Mutations in a minibinder against a hydrogenase maturation protease

The target is a hydrogenase maturation protease from the TACK group.

Target sequence: MRTLVLCVGNVMRSDDGFGLAVCDELRARGIEVIASGPDISEILDRLQGLDRLVLVDAVDFGGEPGSLIVRSMEELDTMEIRTSTHSLSPIQFLRLVRELTGYPREVLIVGVQPKDLGIGEGLSEEVRGSLESAVNAVLSALAPEGALR

Starting binder sequence: DDEEEDEELKFLFYRLAGKGDEELFELFFEKYGEAFRELFRLLMEYARDNDDDDDEEGEEFIERVIDKVIRLVFEREGIPPPPQ

Predicted starting complex, target first:
């Protein structure tokens, strides 16, 4: 099973830096992770052949600040998610790319409800409090097996 | 307008995939056309929101992404992509 972790966000926009903070922690633990750059075409090659992509992002799903969701892309389709007008929607992009190219086969979203998206560095206390849980959710998604059932 | 978008995508397809293969274009758009239109709209909205007016960088971005996706679809279908 080929799985990759993709982090998205903007460290200059407060809680929008969450995905990048989670992936900094994963990288420190020796996990291969990718941060999305401005040229999205570079990640397109990395998506091909993947069984699963784990997307780590701040997602406005209407929950309490700092709340974490772990959902497939299909499950998120049934939820009302607020989109930003100033960023490429990674979920919509990945949906279309999968439809066109066949990959990745699955997308799992590890998302936190942001509190503050204003200009500035640093995570709110509520969102920072969810970092460890998000890291554990990603590690669980990477376990090949679940594995020796 | 859907007709205008289709002409724009057809133009991009021919430029990137190698000219004027109408049978290949029709097969491609029968199977993938709706997803391509949606992707094109998504990229245009992103480029518009992140660039001030008349931005050549936005157009270059869209073309790079669309070119890459067309090449990957050709790979999926077993069709040799044009040289870069």
């Amino acid at each position: 099973m080929r799985t990759l972790v993709l982090c998205v966000g903007n460290v200059m926009r407060s809680d929008d830096g969450f995905g990048l903070a989670v992936c900094d922690e994963l990288r420190a633990r020796g996990i291969e992770v990718i941060a999305s750059g401005p040229d999205i075409s570079e990640i397109l090659d990395r998506l091909q052949g993947l069984d699963r992509l784990v997307l780590v992002d701040a997602v406005d799903f209407g929950g309490e600040p700092g709340s974490l969701i772990v959902r497939s892309m299909e499950e998120l389709d049934t939820m009302e998610i607020r989109t930003s007008t100033h960023s490429l929607s990674p979920i919509q992009f990945l949906r279309l790319v999968r439809e066109l190219t066949g990959y990745p086969r699955e997308v799992l979203i590890v998302g936190v409800q942001p509190k503050d998206l204003g200009i500035g560095e640093g995570l709110s206390e509520e969102v920072r409090g969810s970092l460890e849980s998000a890291v554990n959710a990603v590690l669980s998604a990477l376990a090949p097996e679940g594995a020796l059932r | 307008d859907d007709e205008e978008e289709d002409e724009e995508l057809k133009f991009l397809f021919y430029r990137l995939a190698g000219k004027g293969d109408e049978e290949l274009f029709e097969l491609f758009f029968e199977k993938y056309g709706e997803a391509f239109r949606e992707l094109f709209r998504l990229l245009m909205e992103y480029a518009r929101d992140n660039d001030d007016d008349d931005d050549e960088e936005g157009e270059e971005f869209i073309e790079r992404v669309i070119d890459k996706v067309i090449r990957l679809v050709f790979e999926r279908e077993g069709i040799p992509p044009p040289p870069q």

All structures here are computed, and each outcome comes from comparing predicted interfaces rather than from a measurement.

Q: What happens when the starting binder takes L39M and L42K in helix 2, with L72F in helix 3?

A: The variant is expected to hurt badly. Binder Leu39 and Leu42 originally cover a largely nonpolar target patch of Leu88, Gln92, Phe93 and Leu96, while Leu72 meets target Gln48 and Thr101. The variant cannot be placed reliably, so its contacts are unknown. Burying a charged lysine in that patch is one plausible cost.

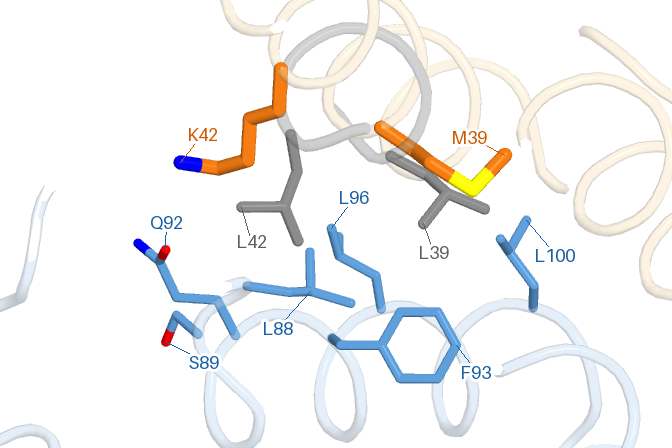
L42K and L39M, overlaid on the earlier design's pose near target Leu88, Phe93 and Leu96, with old side chains gray, new ones orange and target residues blue. Here and below, any dashes link polar atoms that lie close in one sampled model; only those that persist from model to model count as bonds in the text.

Q: What about Y32P in helix 2 and F61W in helix 3?

A: These too are expected to hurt greatly. Binder Tyr32 rests on target Leu100, and Phe61 on target Ile40, but no dependable arrangement emerges after the mutations. Proline may disrupt the helix, or tryptophan may be too bulky.

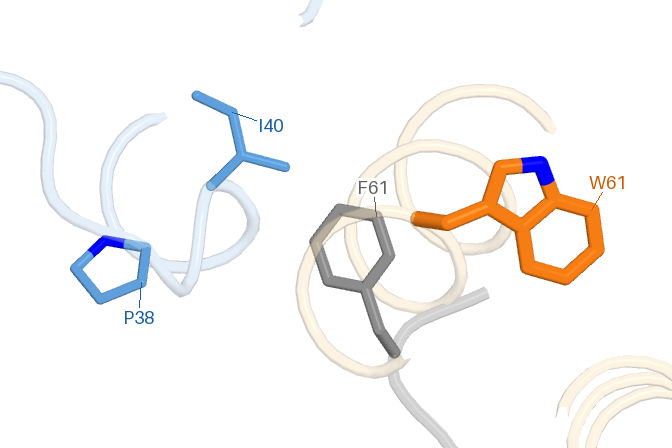
F61W, overlaid on the earlier design's pose near target Pro38 and Ile40.

Q: How do Y32R, K68E and L72Y fare?

A: They are expected to hurt. Binder Arg32 still reaches target Leu100, and Tyr72 adds contacts with target Leu44 and Asp45. However, helix 3 loses the salt bridge from Lys68 to Asp45, and binder Phe61 shifts from target Ile40 to Asp39. Replacing a complementary charge with a like one probably contributes.

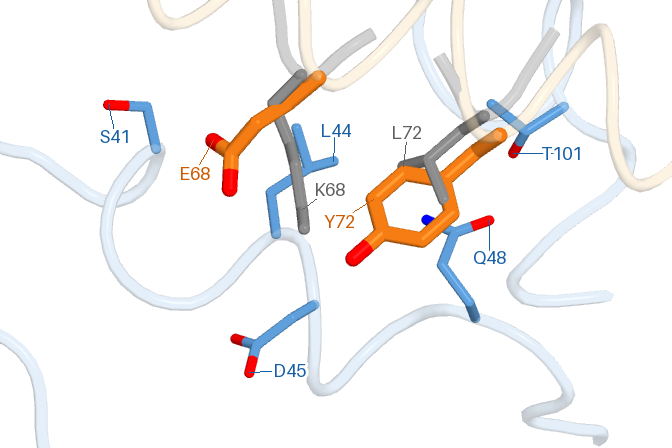
L72Y and K68E beside target Leu44, Asp45, Gln48 and Thr101.

Q: And Y32L, L39V and R76E?

A: This combination is expected to hurt severely, and its position on the target is uncertain. In the starting binder, Arg76 of helix 3 hydrogen-bonds to the backbone of target Glu99 and Leu100. Glutamate cannot donate such bonds, and the smaller residues at 32 and 39 may cover the target's nonpolar surface less well.

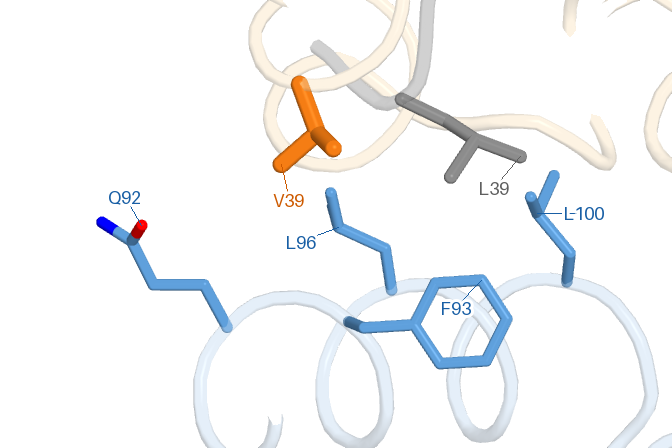
L39V, overlaid on the earlier design's pose near target Phe93, Leu96 and Leu100.

Q: What do A35G and L72V do?

A: They are expected to hurt considerably. Binder Ala35 in helix 2 sits against target Glu99 and Leu100, whereas glycine only grazes Leu100. Val72 keeps leucine's partners, but binder Arg76 loses its bond to the Glu99 backbone, and binder Glu38 comes close to that similarly charged residue. Both new residues also favor helices less, which may unsettle the fit.

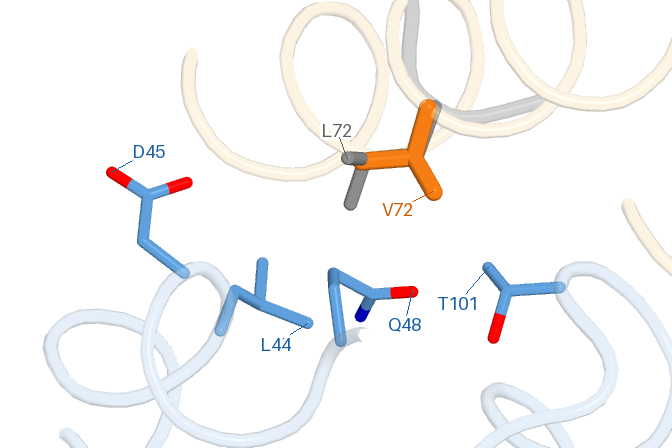
L72V beside target Gln48 and Thr101.

Q: How does the binder respond to L39I, L43Y and L72F?

A: The variant is expected to hurt a great deal. Binder Leu43 in helix 2 only skims target Leu88, while Leu39 and Leu72 are established contacts. With no trustworthy complex to inspect, the cause stays open, although preserving hydrophobic character is evidently not enough here.

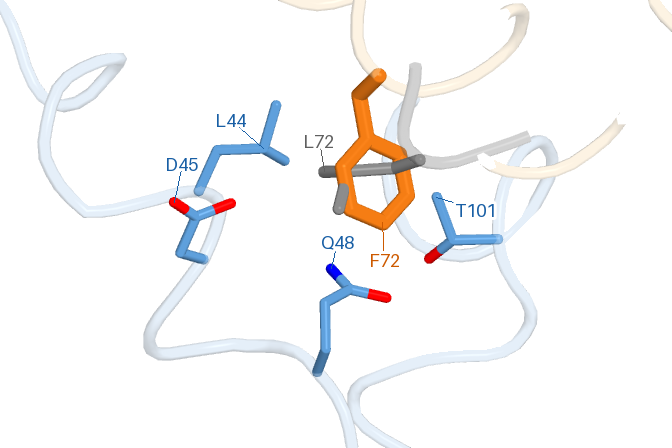
L72F near target Leu44, Gln48 and Thr101.

Q: What comes of E38K and Y46R, both in helix 2?

A: The pair is expected to hurt. Binder Lys38 touches target Leu96 just as glutamate does. Arg46 keeps tyrosine's contact with target Leu88 and trades Ser87 for a hydrogen bond to the backbone of target Pro38. That bond may not repay the loss of the ring, or Lys38 may be repelled by nearby target Arg95.

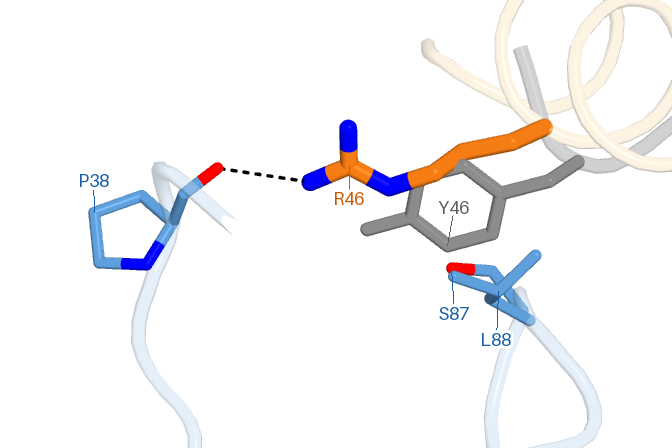
Y46R beside target Pro38, Ser87 and Leu88.

Q: What about F61Y and L72S in helix 3?

A: They are expected to hurt as well. Binder Tyr61 leaves target Ile40 for Ser41 and Asp39, hydrogen-bonding to the latter, while binder Arg64 loses its salt bridge to Asp39. Ser72 retains target Thr101 but not Gln48. The new bond seems a poor exchange for the lost packing and charge pairing.

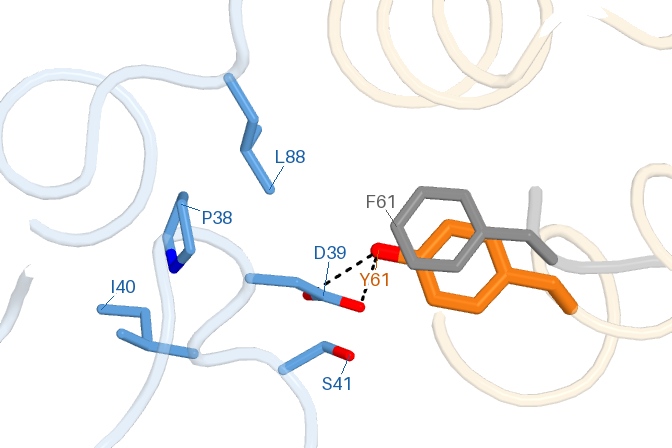
F61Y beside target Asp39, Ile40 and Ser41.

Q: How do F36V and L39V in helix 2 turn out?

A: These mutations are expected to hurt heavily. Binder Val36 still touches target Leu100, but Val39 keeps only target Leu96 and lets go of Phe93. Binder Val69 also loses Leu100. Short, branched side chains probably leave this hydrophobic region underfilled.

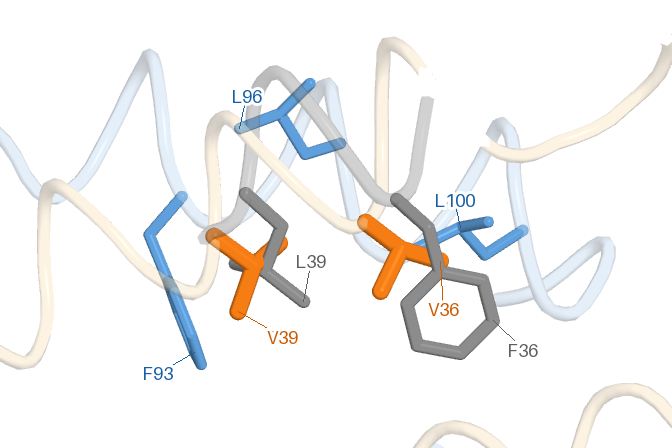
L39V and F36V facing target Phe93, Leu96 and Leu100.

Q: What is the effect of A35R, D49S and N50G, all in helix 2?

A: The set is expected to hurt. Binder Arg35 keeps alanine's contacts and adds a salt bridge to target Glu99. Ser49, like aspartate, only brushes the target around His86, and Gly50 gives up asparagine's faint contact there. The contacts do not explain the decline, though glycine may weaken the helix.

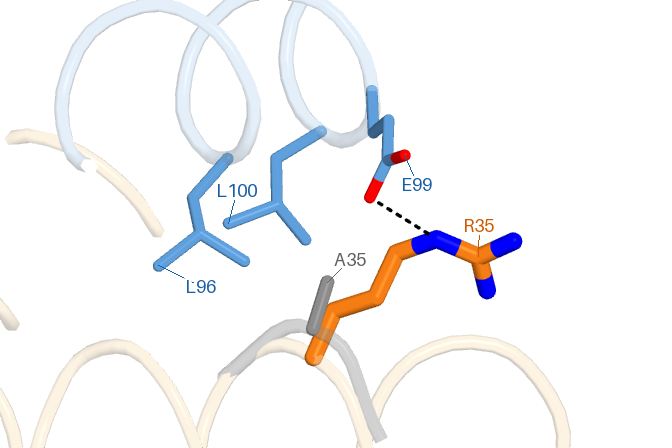
A35R beside target Glu99 and Leu100.

Q: And Y32F in helix 2 with V65I in helix 3?

A: This variant is expected to hurt. Binder Phe32 stays on target Leu100. Val65 is only loosely in touch with the target, whereas Ile65 settles against target Ser41 and Leu44. Binder Arg64, however, loses its salt bridge to target Asp39, which, along with the missing tyrosine hydroxyl, may outweigh that gain.

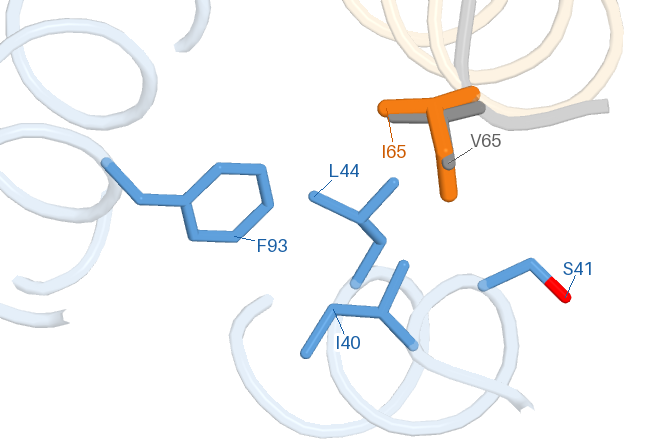
V65I beside target Ile40, Ser41 and Leu44.

Q: What happens with E5I in helix 1, plus L42Y and D49Q in helix 2?

A: The variant is expected to help, and it becomes the best design so far. Binder Tyr42 keeps leucine's contacts with target Leu88, Gln92 and Phe93 and adds a hydrogen bond to the Ser89 backbone. Gln49, longer than the marginal aspartate, bonds to target Ser87 and leans on Leu88. Binder Glu45 also gains target Leu88, and Tyr46 gains target Ile40. Position 5 stays off the interface, so a closer grip on the target's loop is the likely benefit, though no mutation is tested alone.

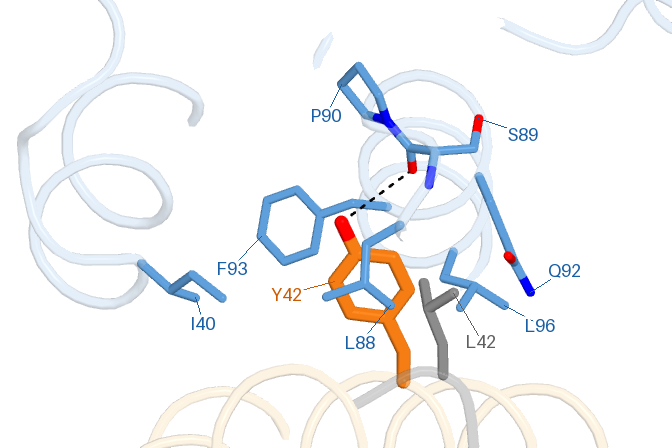
L42Y among target Leu88, Ser89, Gln92 and Phe93.

Q: On this new base, what do E45R, V69P and L72Y do?

A: They are expected to hurt sharply. Binder Arg45 loosens glutamate's hold on target Leu88. Pro69 and Tyr72 keep their predecessors' partners, but further along helix 3, Val73 loses target Leu100 and Arg76 loses its bond to the target's Glu99 backbone. Proline may well distort the helix and displace both.

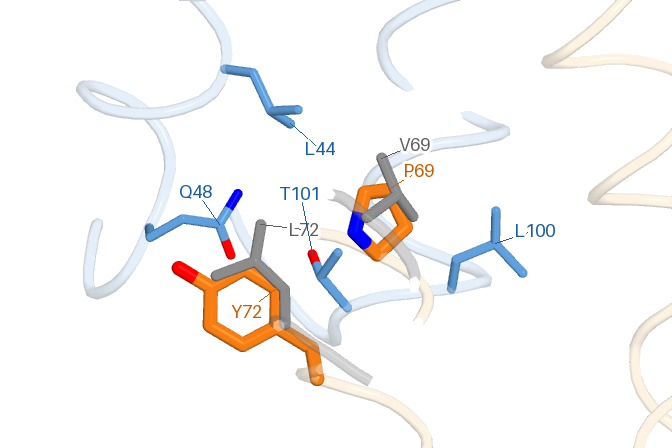
L72Y and V69P near target Leu44, Gln48, Leu100 and Thr101.

Q: What about V65L in helix 3 with P82V in the binder's tail?

A: This pair is expected to help and is carried into the best design so far. Binder Val65 reaches only target Ile40 in the preceding design, while Leu65 spans Ile40, Ser41 and Leu44. Position 82 has no lasting target contact either way. Leucine's reach and preference for helices are plausible reasons, since the earlier isoleucine variant, in a different background, packs on Ser41 and Leu44 without Ile40.

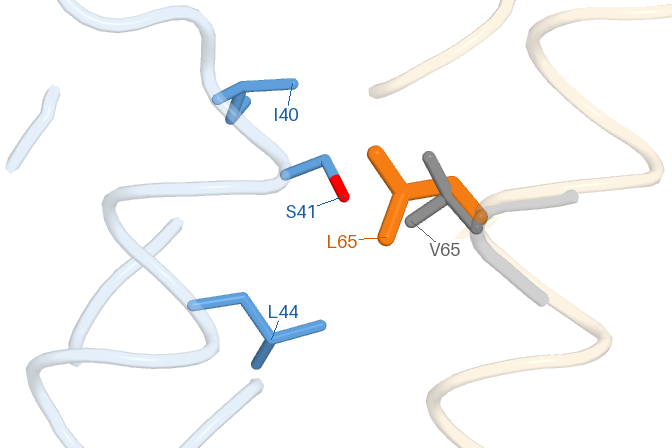
V65L against target Ile40, Ser41 and Leu44.

Q: How do Y32K, E38K and R76K compare with that design?

A: They are expected to hurt. Binder Lys32 still touches target Leu100, but Lys38 forfeits the salt bridge that Glu38 now makes with target Arg95. Lys76 keeps target Thr101 without arginine's backbone hydrogen bonds, and binder Leu39 loses target Leu96. A positive charge alone appears unable to replace arginine's branched bonding group.

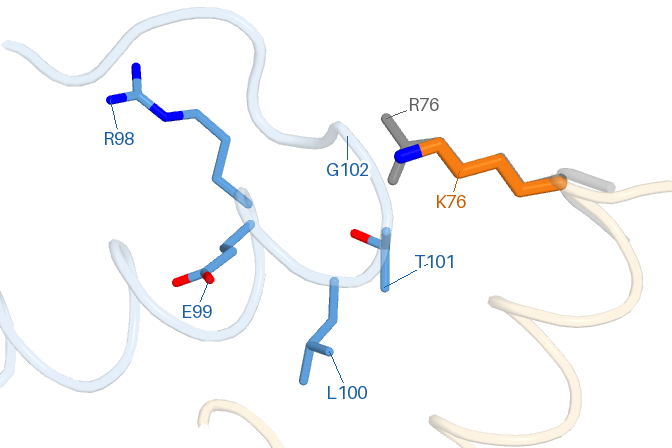
R76K near target Glu99, Leu100 and Thr101.

Q: What results from E38D and L72Y?

A: They are expected to make little difference, and neither is kept. The shorter binder Asp38 retains target Leu96 but loses the Arg95 salt bridge. Tyr72 preserves leucine's contacts with target Leu44, Gln48 and Thr101 and adds a hydrogen bond to Asp45. The two effects may cancel, or both may be small.

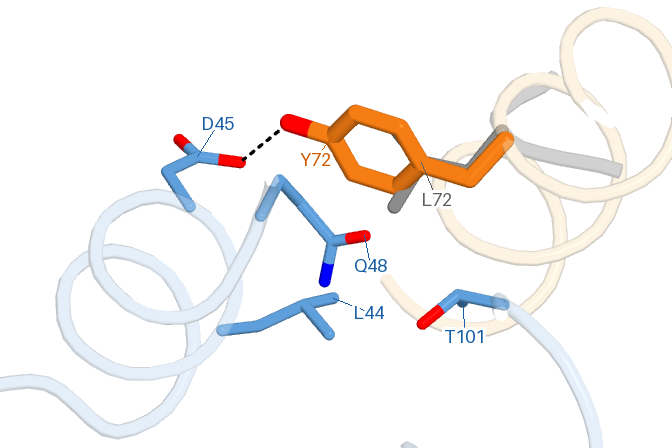
L72Y beside target Leu44, Asp45, Gln48 and Thr101.

The best design overall carries E5I, L42Y, D49Q, V65L and P82V. It is predicted to improve on the start, and its interface is modelled with confidence.

Final binder sequence: DDEEIDEELKFLFYRLAGKGDEELFELFFEKYGEAFRELFRYLMEYARQNDDDDDEEGEEFIERLIDKVIRLVFEREGIPPVPQ

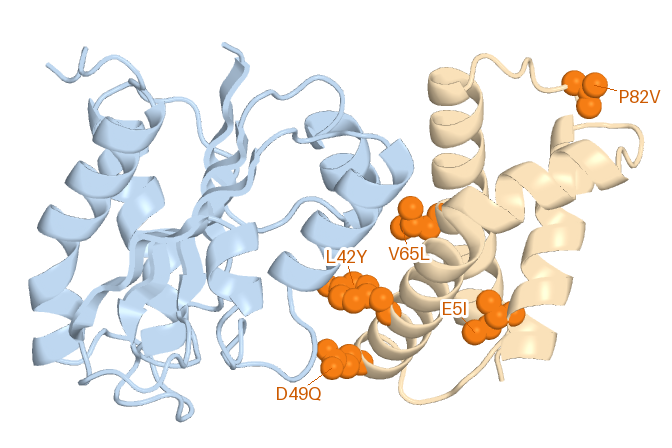
The whole final complex, with the target pale blue, the binder pale orange and side chains that differ from the start as orange spheres.

For this target, the predictions favor a well-filled hydrophobic interface built from binder helices 2 and 3. Tyr32, Ala35, Phe36, Val69 and Val73 surround target Leu100, and Leu39 covers target Phe93 and Leu96. Phe61, Leu65 and Leu72 follow the target helix bearing Ile40 and Leu44, with tyrosine apparently tolerated at 72. At the target's Ser87 to Ser89 loop, side chains that both pack and hydrogen-bond are favored, namely binder Tyr42 and Gln49, supported by packing from Glu45 and Tyr46.

The favored charged residues are binder Glu38 opposite target Arg95, Lys68 opposite target Asp45, and Arg76 bonding to the target backbone at Glu99 and Leu100. Although the mutations all come in combinations, the predictions argue against reversing these charges, putting proline or glycine in the contact helices, replacing Leu39, or gaining a polar contact at the expense of existing packing.